The target is a type II toxin-antitoxin system HigB family toxin from Cyanobacteriota.

Target sequence: MHLITRPRLLEDAEGFPKDIQKEVRAWCSVVKKAEWQCLDDIRSTYSRSVDKVGNFLVFNIKTCRLIVGFNYESQTLYYKYFLTHDEYDQEEWKNDPYFKKVEKE

Starting antibody Fv, numbered sequentially along each chain: VH: EVQLVQSGAEVKKPGESLKISCKGSGYTFERDFIAWVRQMPGKGLEWMGMIYLDVSETRYSPSFQGQVTISADKSITTAYLQWSSLKASDTAMYYCARTGRVQFSGLEYWGQGTLVTVSS VL: DIVMTQTPLSSPVTLGQPASISCRSSQSLYEGYLPTRFSWLQQRPGQPPRLLIYKVSTRASGVPDRFSGSGAGTDFTLKISRVEAEDVGVYYCMQHQHQPSTFGGGTKVEIK

All structures and effects on binding described here are computed predictions, and none has been tested by experiment.

## Variant 1

Problem: What does light-chain Q99R, in CDR-L3, do to the starting design?

Solution: Predicted binding is stronger. Glutamine only grazes target E11 and E14, whereas arginine lies against E11 and forms salt bridges with both. A long, positive side chain appears to suit this acidic helix surface. Elsewhere, light-chain Y33 trades its packing against target Y98 for target I4. This variant becomes the baseline, the design on which the next change is made.

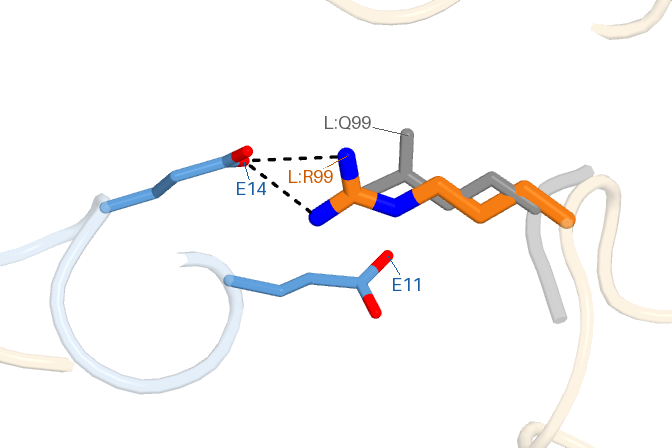
Light-chain Q99R, with the old side chain in gray, the new one in orange and target E11 and E14 in blue. Each close-up shows one of several predicted models, with close polar atoms joined by dashes; a bond that most other predictions lack is treated as absent in the text.

## Variant 2

Problem: How does light-chain Y33R, in CDR-L1, compare with the baseline?

Solution: It ranks far lower. Tyrosine rests against target I4 and Y78, and its backbone hydrogen-bonds to target K80. The arginine variant cannot be placed reliably on the target, so lost aromatic packing is only a possible explanation. Tyrosine stays.

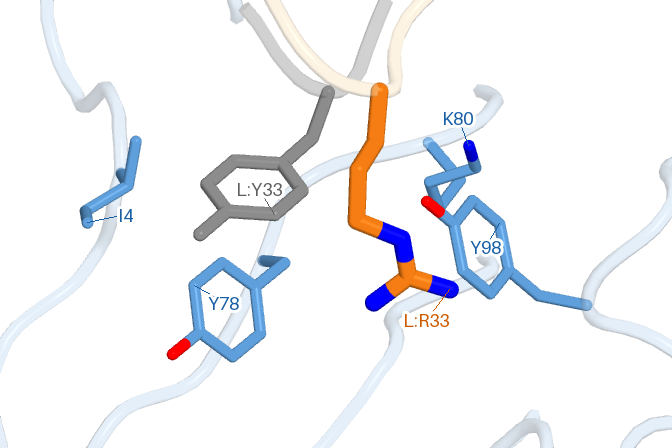
Light-chain Y33R, overlaid on the baseline pose, with target I4, Y78, K80 and Y98.

## Variant 3

Problem: What follows from heavy-chain R31T, in CDR-H1?

Solution: The calculation strongly disfavors it. Arginine packs against target F16 and forms a salt bridge with target E87. Threonine is probably too short, as well as lacking the charge, to fill that role, although the variant has no dependable bound model to confirm this. Arginine is kept.

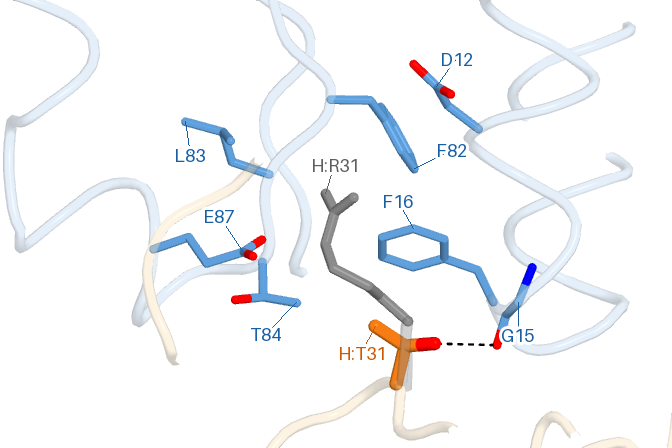
Heavy-chain R31T among target residues including F16, F82 and E87.

## Variant 4

Problem: How does light-chain R99Y, which puts an aromatic ring in CDR-L3, fare?

Solution: Predicted binding is much weaker, and the baseline stands. No trustworthy complex emerges for this variant. Tyrosine is large but neutral and cannot reproduce the salt bridges to target E11 and E14, which suggests that bulk alone is insufficient here.

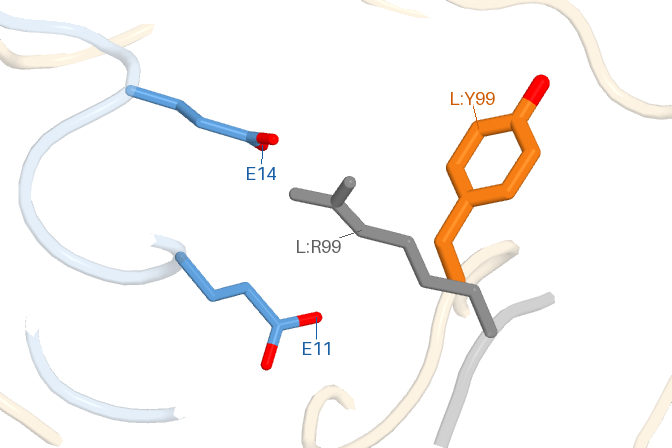
Light-chain R99Y with target E11 and E14.

## Variant 5

Problem: What is the effect of heavy-chain F29S, in CDR-H1?

Solution: The predicted effect is positive. Phenylalanine has no consistent contact with the target, and serine only brushes target T84 and E87. Nearby, however, heavy-chain Y27 gains packing against target D86. Removing the ring may let CDR-H1 settle against this part of the toxin. The change joins the baseline.

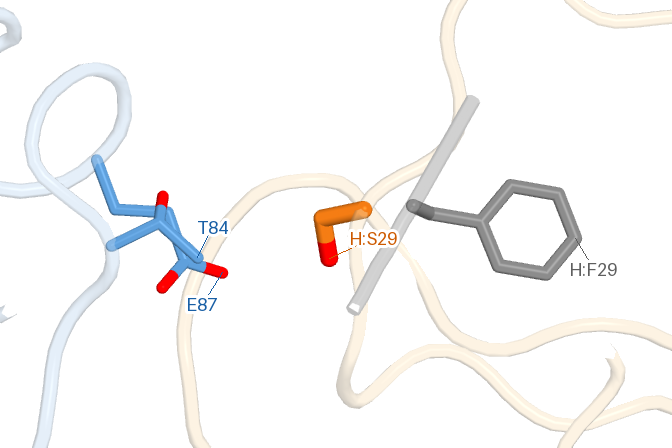
Heavy-chain F29S with target T84 and E87.

## Variant 6

Problem: Where does heavy-chain F104R, in CDR-H3, rank?

Solution: It ranks about level with the baseline. Phenylalanine packs against target Y81, while arginine instead forms a salt bridge with target D12 and a hydrogen bond to the backbone of target K80. The salt bridge to target E11 passes from light-chain R99 to light-chain R37, and heavy-chain Q103 loses packing against target Y81. Gains and losses seem to cancel, and phenylalanine stays.

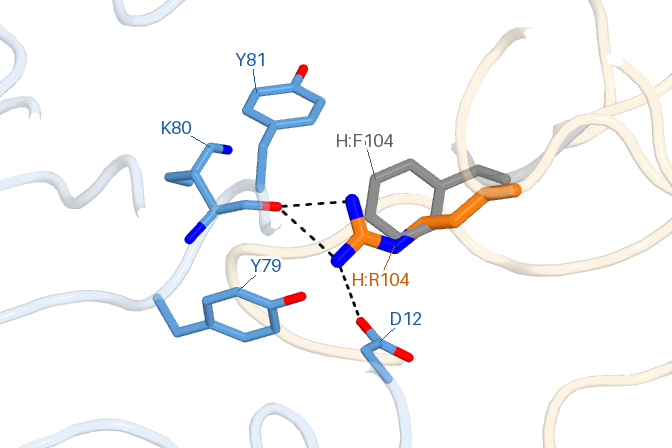
Heavy-chain F104R with target D12, Y79, K80 and Y81.

## Variant 7

Problem: What happens with light-chain R99H?

Solution: It is expected to reduce affinity greatly. Arginine pairs with target E11 and E14, but histidine holds no lasting contact with the toxin. Being shorter and mostly uncharged at neutral pH, it probably lacks both the reach and the attraction needed. The change is dropped.

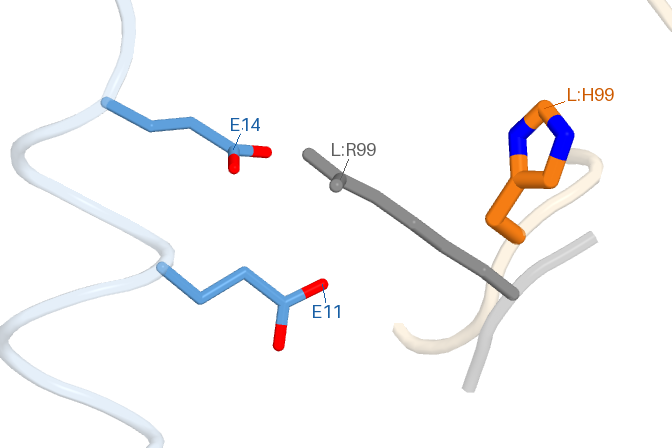
Light-chain R99H with target E11 and E14.

## Variant 8

Problem: How does the neighboring CDR-L3 position respond to light-chain H98Y?

Solution: Predicted binding is essentially unchanged. Either ring only skims target R8, so this position seems peripheral. Light-chain E31 gains packing against target R8, with no evident benefit. The baseline keeps histidine.

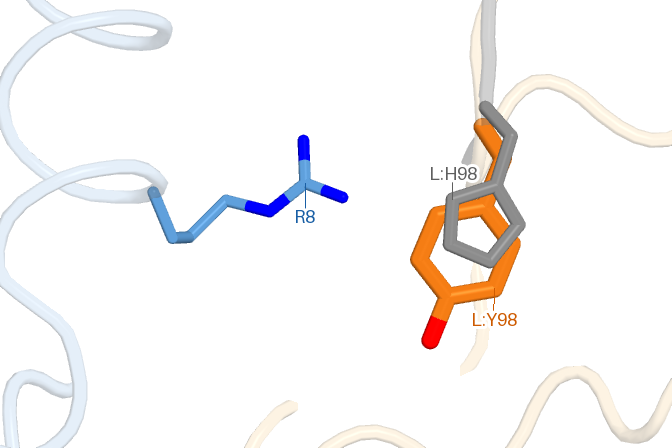
Light-chain H98Y with target R8.

## Variant 9

Problem: What does heavy-chain V55F do in CDR-H2?

Solution: The predicted effect is strongly negative. Valine fits against target G15, whereas phenylalanine lies on F16 and P17 of the same target loop. Heavy-chain Y27 loses its packing against target D86, and light-chain R99 loses its salt bridge to target E11. These remote losses suggest that the larger ring shifts the antibody on the toxin. Valine remains.

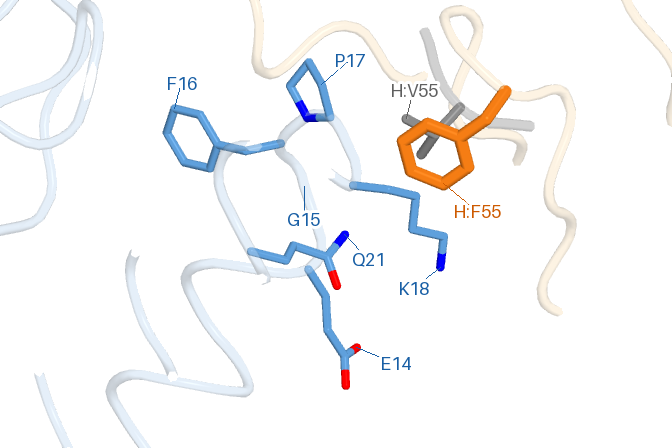
Heavy-chain V55F with target residues including G15, F16 and P17.

## Variant 10

Problem: How does heavy-chain F104Q compare with the baseline?

Solution: The calculation has no clear preference. Packing against target Y81 gives way to glancing contact with target K80 and Y81, while light-chain E31 gains packing against target R8. The aromatic ring appears dispensable in this baseline, but glutamine offers no advantage and is not adopted.

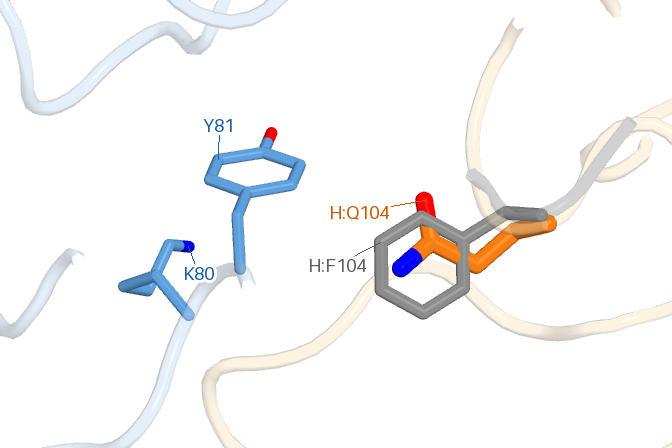
Heavy-chain F104Q with target K80 and Y81.

## Variant 11

Problem: What is the result of light-chain Y33R/S101Y, which alters CDR-L1 and CDR-L3 together?

Solution: The pair is favored by the calculation and enters the baseline. Light-chain R33 keeps the packing against target Y78 and the hydrogen bond from its own backbone to target K80, and it meets target Y98 in place of I4. Neither serine nor tyrosine at light-chain 101 engages the toxin consistently. Heavy-chain Y52 gains a hydrogen bond to target E14, and heavy-chain Q103 loses packing against target Y81.

Y33R alone ranks far lower in variant 2, which lacks both light-chain S101Y and heavy-chain F29S. Its effect therefore seems to depend on its surroundings, and neither member of the pair can be credited separately.

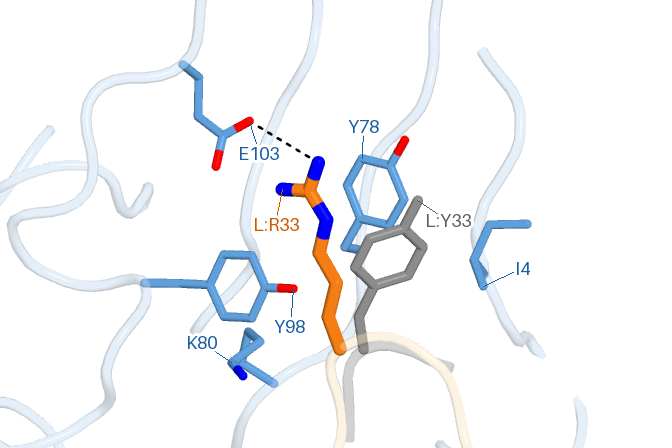
Light-chain Y33R with target I4, Y78, K80, Y98 and E103.

## Variant 12

Problem: What does light-chain R33F do in this new baseline?

Solution: Predicted binding is weaker. Phenylalanine preserves the packing against target Y78 and the backbone hydrogen bond to target K80, but loses contact with target Y98. In this setting, the longer, more flexible arginine may span the target tyrosines better, and it is retained.

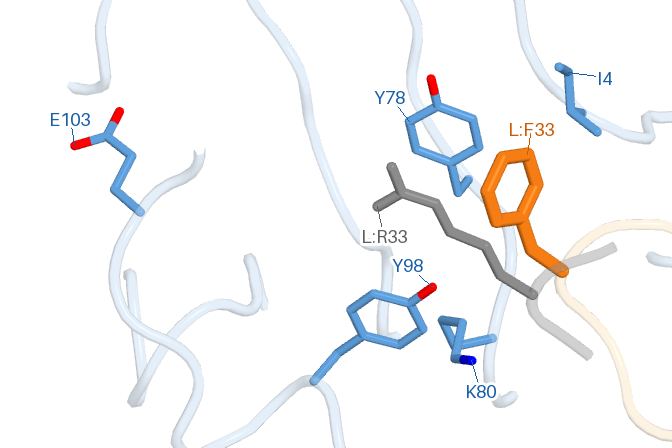
Light-chain R33F with target I4, Y78, K80, Y98 and E103.

## Variant 13

Problem: How does heavy-chain E57N, in CDR-H2, fare?

Solution: It ranks lower. Glutamate forms a salt bridge with target K18, whereas asparagine hydrogen-bonds to the backbone of target E14. Heavy-chain Y52 also loses its hydrogen bond to that residue. The neutral contact apparently does not repay these losses, so glutamate stays.

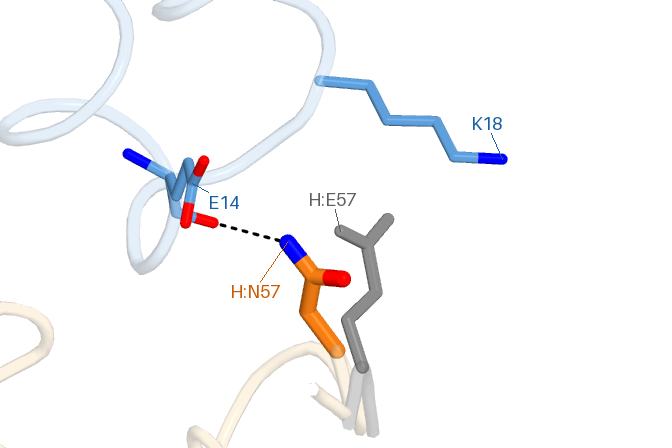
Heavy-chain E57N with target E14 and K18.

## Variant 14

Problem: What follows from heavy-chain Q103L, in CDR-H3?

Solution: It is expected to enhance affinity. Glutamine hydrogen-bonds to target D12 and Y79 and to the backbone of target F82. Leucine gives these up and nestles against Y81 and L83 on the target strand, while heavy-chain E30 loses packing against target P17. Polar groups pay a price for leaving water, so burying a nonpolar side chain may be worth more here than the hydrogen bonds. The change is carried forward.

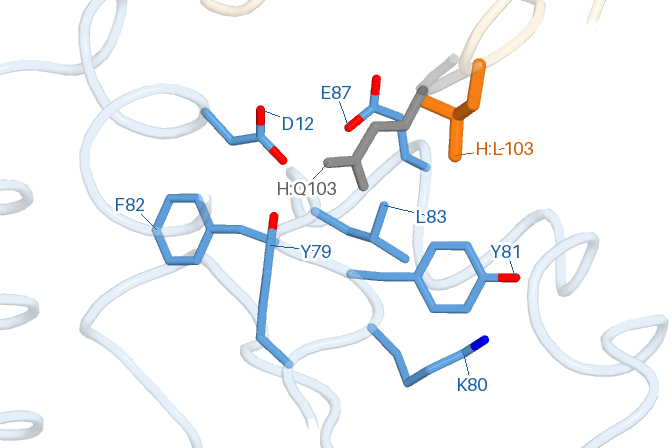
Heavy-chain Q103L with target residues including D12, Y79, Y81, F82 and L83.

## Variant 15

Problem: With leucine now beside it, where does heavy-chain F104R rank?

Solution: It ranks far lower than the baseline. Like phenylalanine, arginine packs against target Y81, and it adds a hydrogen bond to the backbone of target K80. Light-chain R33 also gains one to the backbone of target K104. However, the salt bridge to target D12 seen in variant 6 is absent, so the charge may be partly buried without a partner. The baseline has acquired both heavy-chain Q103L and light-chain Y33R/S101Y since then, and either could matter. Phenylalanine is kept.

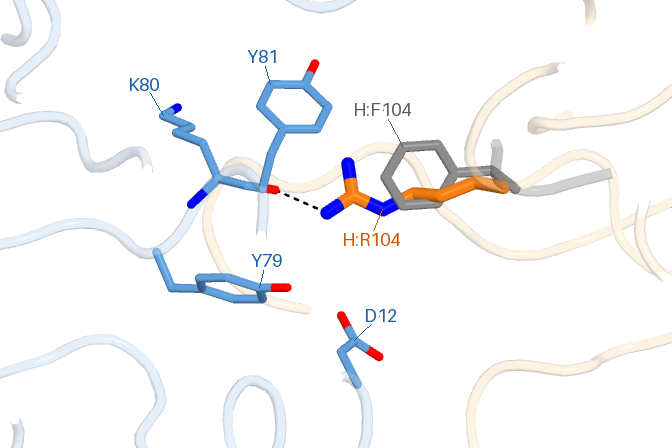
Heavy-chain F104R with target D12, Y79, K80 and Y81.

## Variant 16

Problem: What is the effect of light-chain R99N?

Solution: The calculation disfavors it by a wide margin. Asparagine scarcely reaches target E11 and E14, and the salt bridges made by arginine disappear. Heavy-chain Y52 also loses its hydrogen bond to target E14. A short, neutral amide seems a poor match for this acidic patch, and the baseline is unchanged.

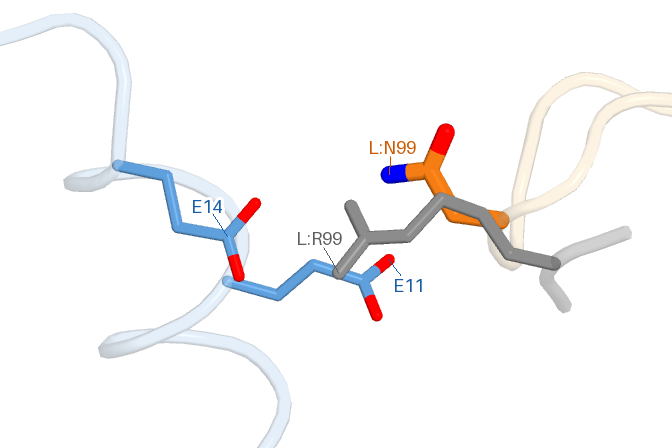
Light-chain R99N with target E11 and E14.

## Variant 17

Problem: What happens when light-chain R99Q restores the starting residue?

Solution: Predicted binding is far weaker. The variant's placement on the toxin is uncertain, so its contacts cannot be read. Glutamine is longer than asparagine but also uncharged, which again points to charge pairing with target E11 and E14 as the likely contribution of arginine. Arginine remains.

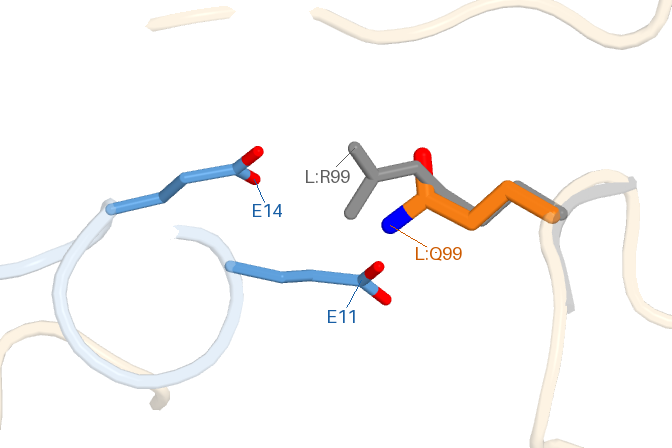
Light-chain R99Q, overlaid on the baseline pose, with target E11 and E14.

## Variant 18

Problem: How does light-chain R37Q, in CDR-L1, compare with the baseline?

Solution: It is expected to reduce affinity sharply. Arginine forms a salt bridge with target D12 and lies against target R8, despite their like charges. The glutamine variant yields no reliable bound arrangement. The salt bridge and packing presumably outweigh any repulsion, and arginine is retained.

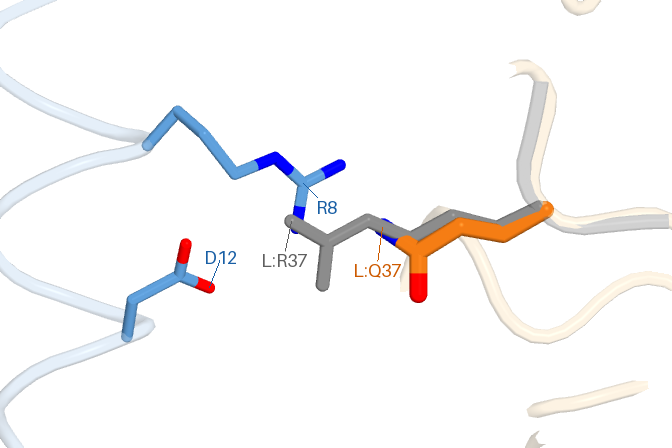
Light-chain R37Q, overlaid on the baseline pose, with target R8 and D12.

## What the target wants

The highest-ranked design carries heavy-chain F29S/Q103L and light-chain Y33R/Q99R/S101Y. Its predicted binding is far stronger than that of the starting design, and its interface is modeled with confidence.

Final sequence: VH: EVQLVQSGAEVKKPGESLKISCKGSGYTSERDFIAWVRQMPGKGLEWMGMIYLDVSETRYSPSFQGQVTISADKSITTAYLQWSSLKASDTAMYYCARTGRVLFSGLEYWGQGTLVTVSS VL: DIVMTQTPLSSPVTLGQPASISCRSSQSLYEGRLPTRFSWLQQRPGQPPRLLIYKVSTRASGVPDRFSGSGAGTDFTLKISRVEAEDVGVYYCMQHQHRPYTFGGGTKVEIK

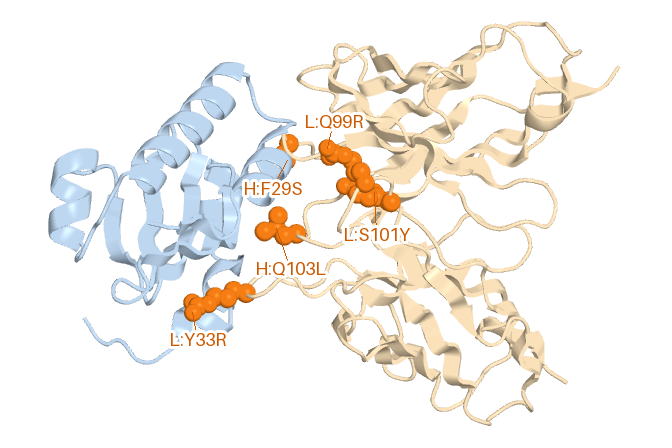
The whole final complex, with the target in pale blue, the binder in pale orange and the side chains that differ from the start as orange spheres.

The predictions favor complementary charges facing the toxin's helices. The clearest case is light-chain R99 against target E11 and E14, where tyrosine, histidine, asparagine and glutamine all rank far lower. Light-chain R37 at target D12, heavy-chain R31 at target E87 and heavy-chain E57 at target K18 each outrank the neutral replacement tried. Light-chain E31 and heavy-chain R59 also pair with target R8 and E14, respectively, though no variant tests them.

Along the target strand, the predictions favor packing. Heavy-chain L103 covers target Y81 and L83, and heavy-chain F104 also meets Y81, although glutamine there ranks about the same in an earlier baseline. Light-chain R33 spans target Y78 and Y98, but is favored only in designs that also carry light-chain Y101 and heavy-chain S29. Smaller side chains are preferred over phenylalanine at heavy-chain 29 and at heavy-chain 55, where valine sits against target G15.

The calculations argue against neutralizing the tested salt bridges, crowding the target's G15 loop, or placing arginine at heavy-chain 104 without an acidic partner. They also show that extra hydrogen bonds need not strengthen predicted binding, and that a change must be judged again when the residues around it differ.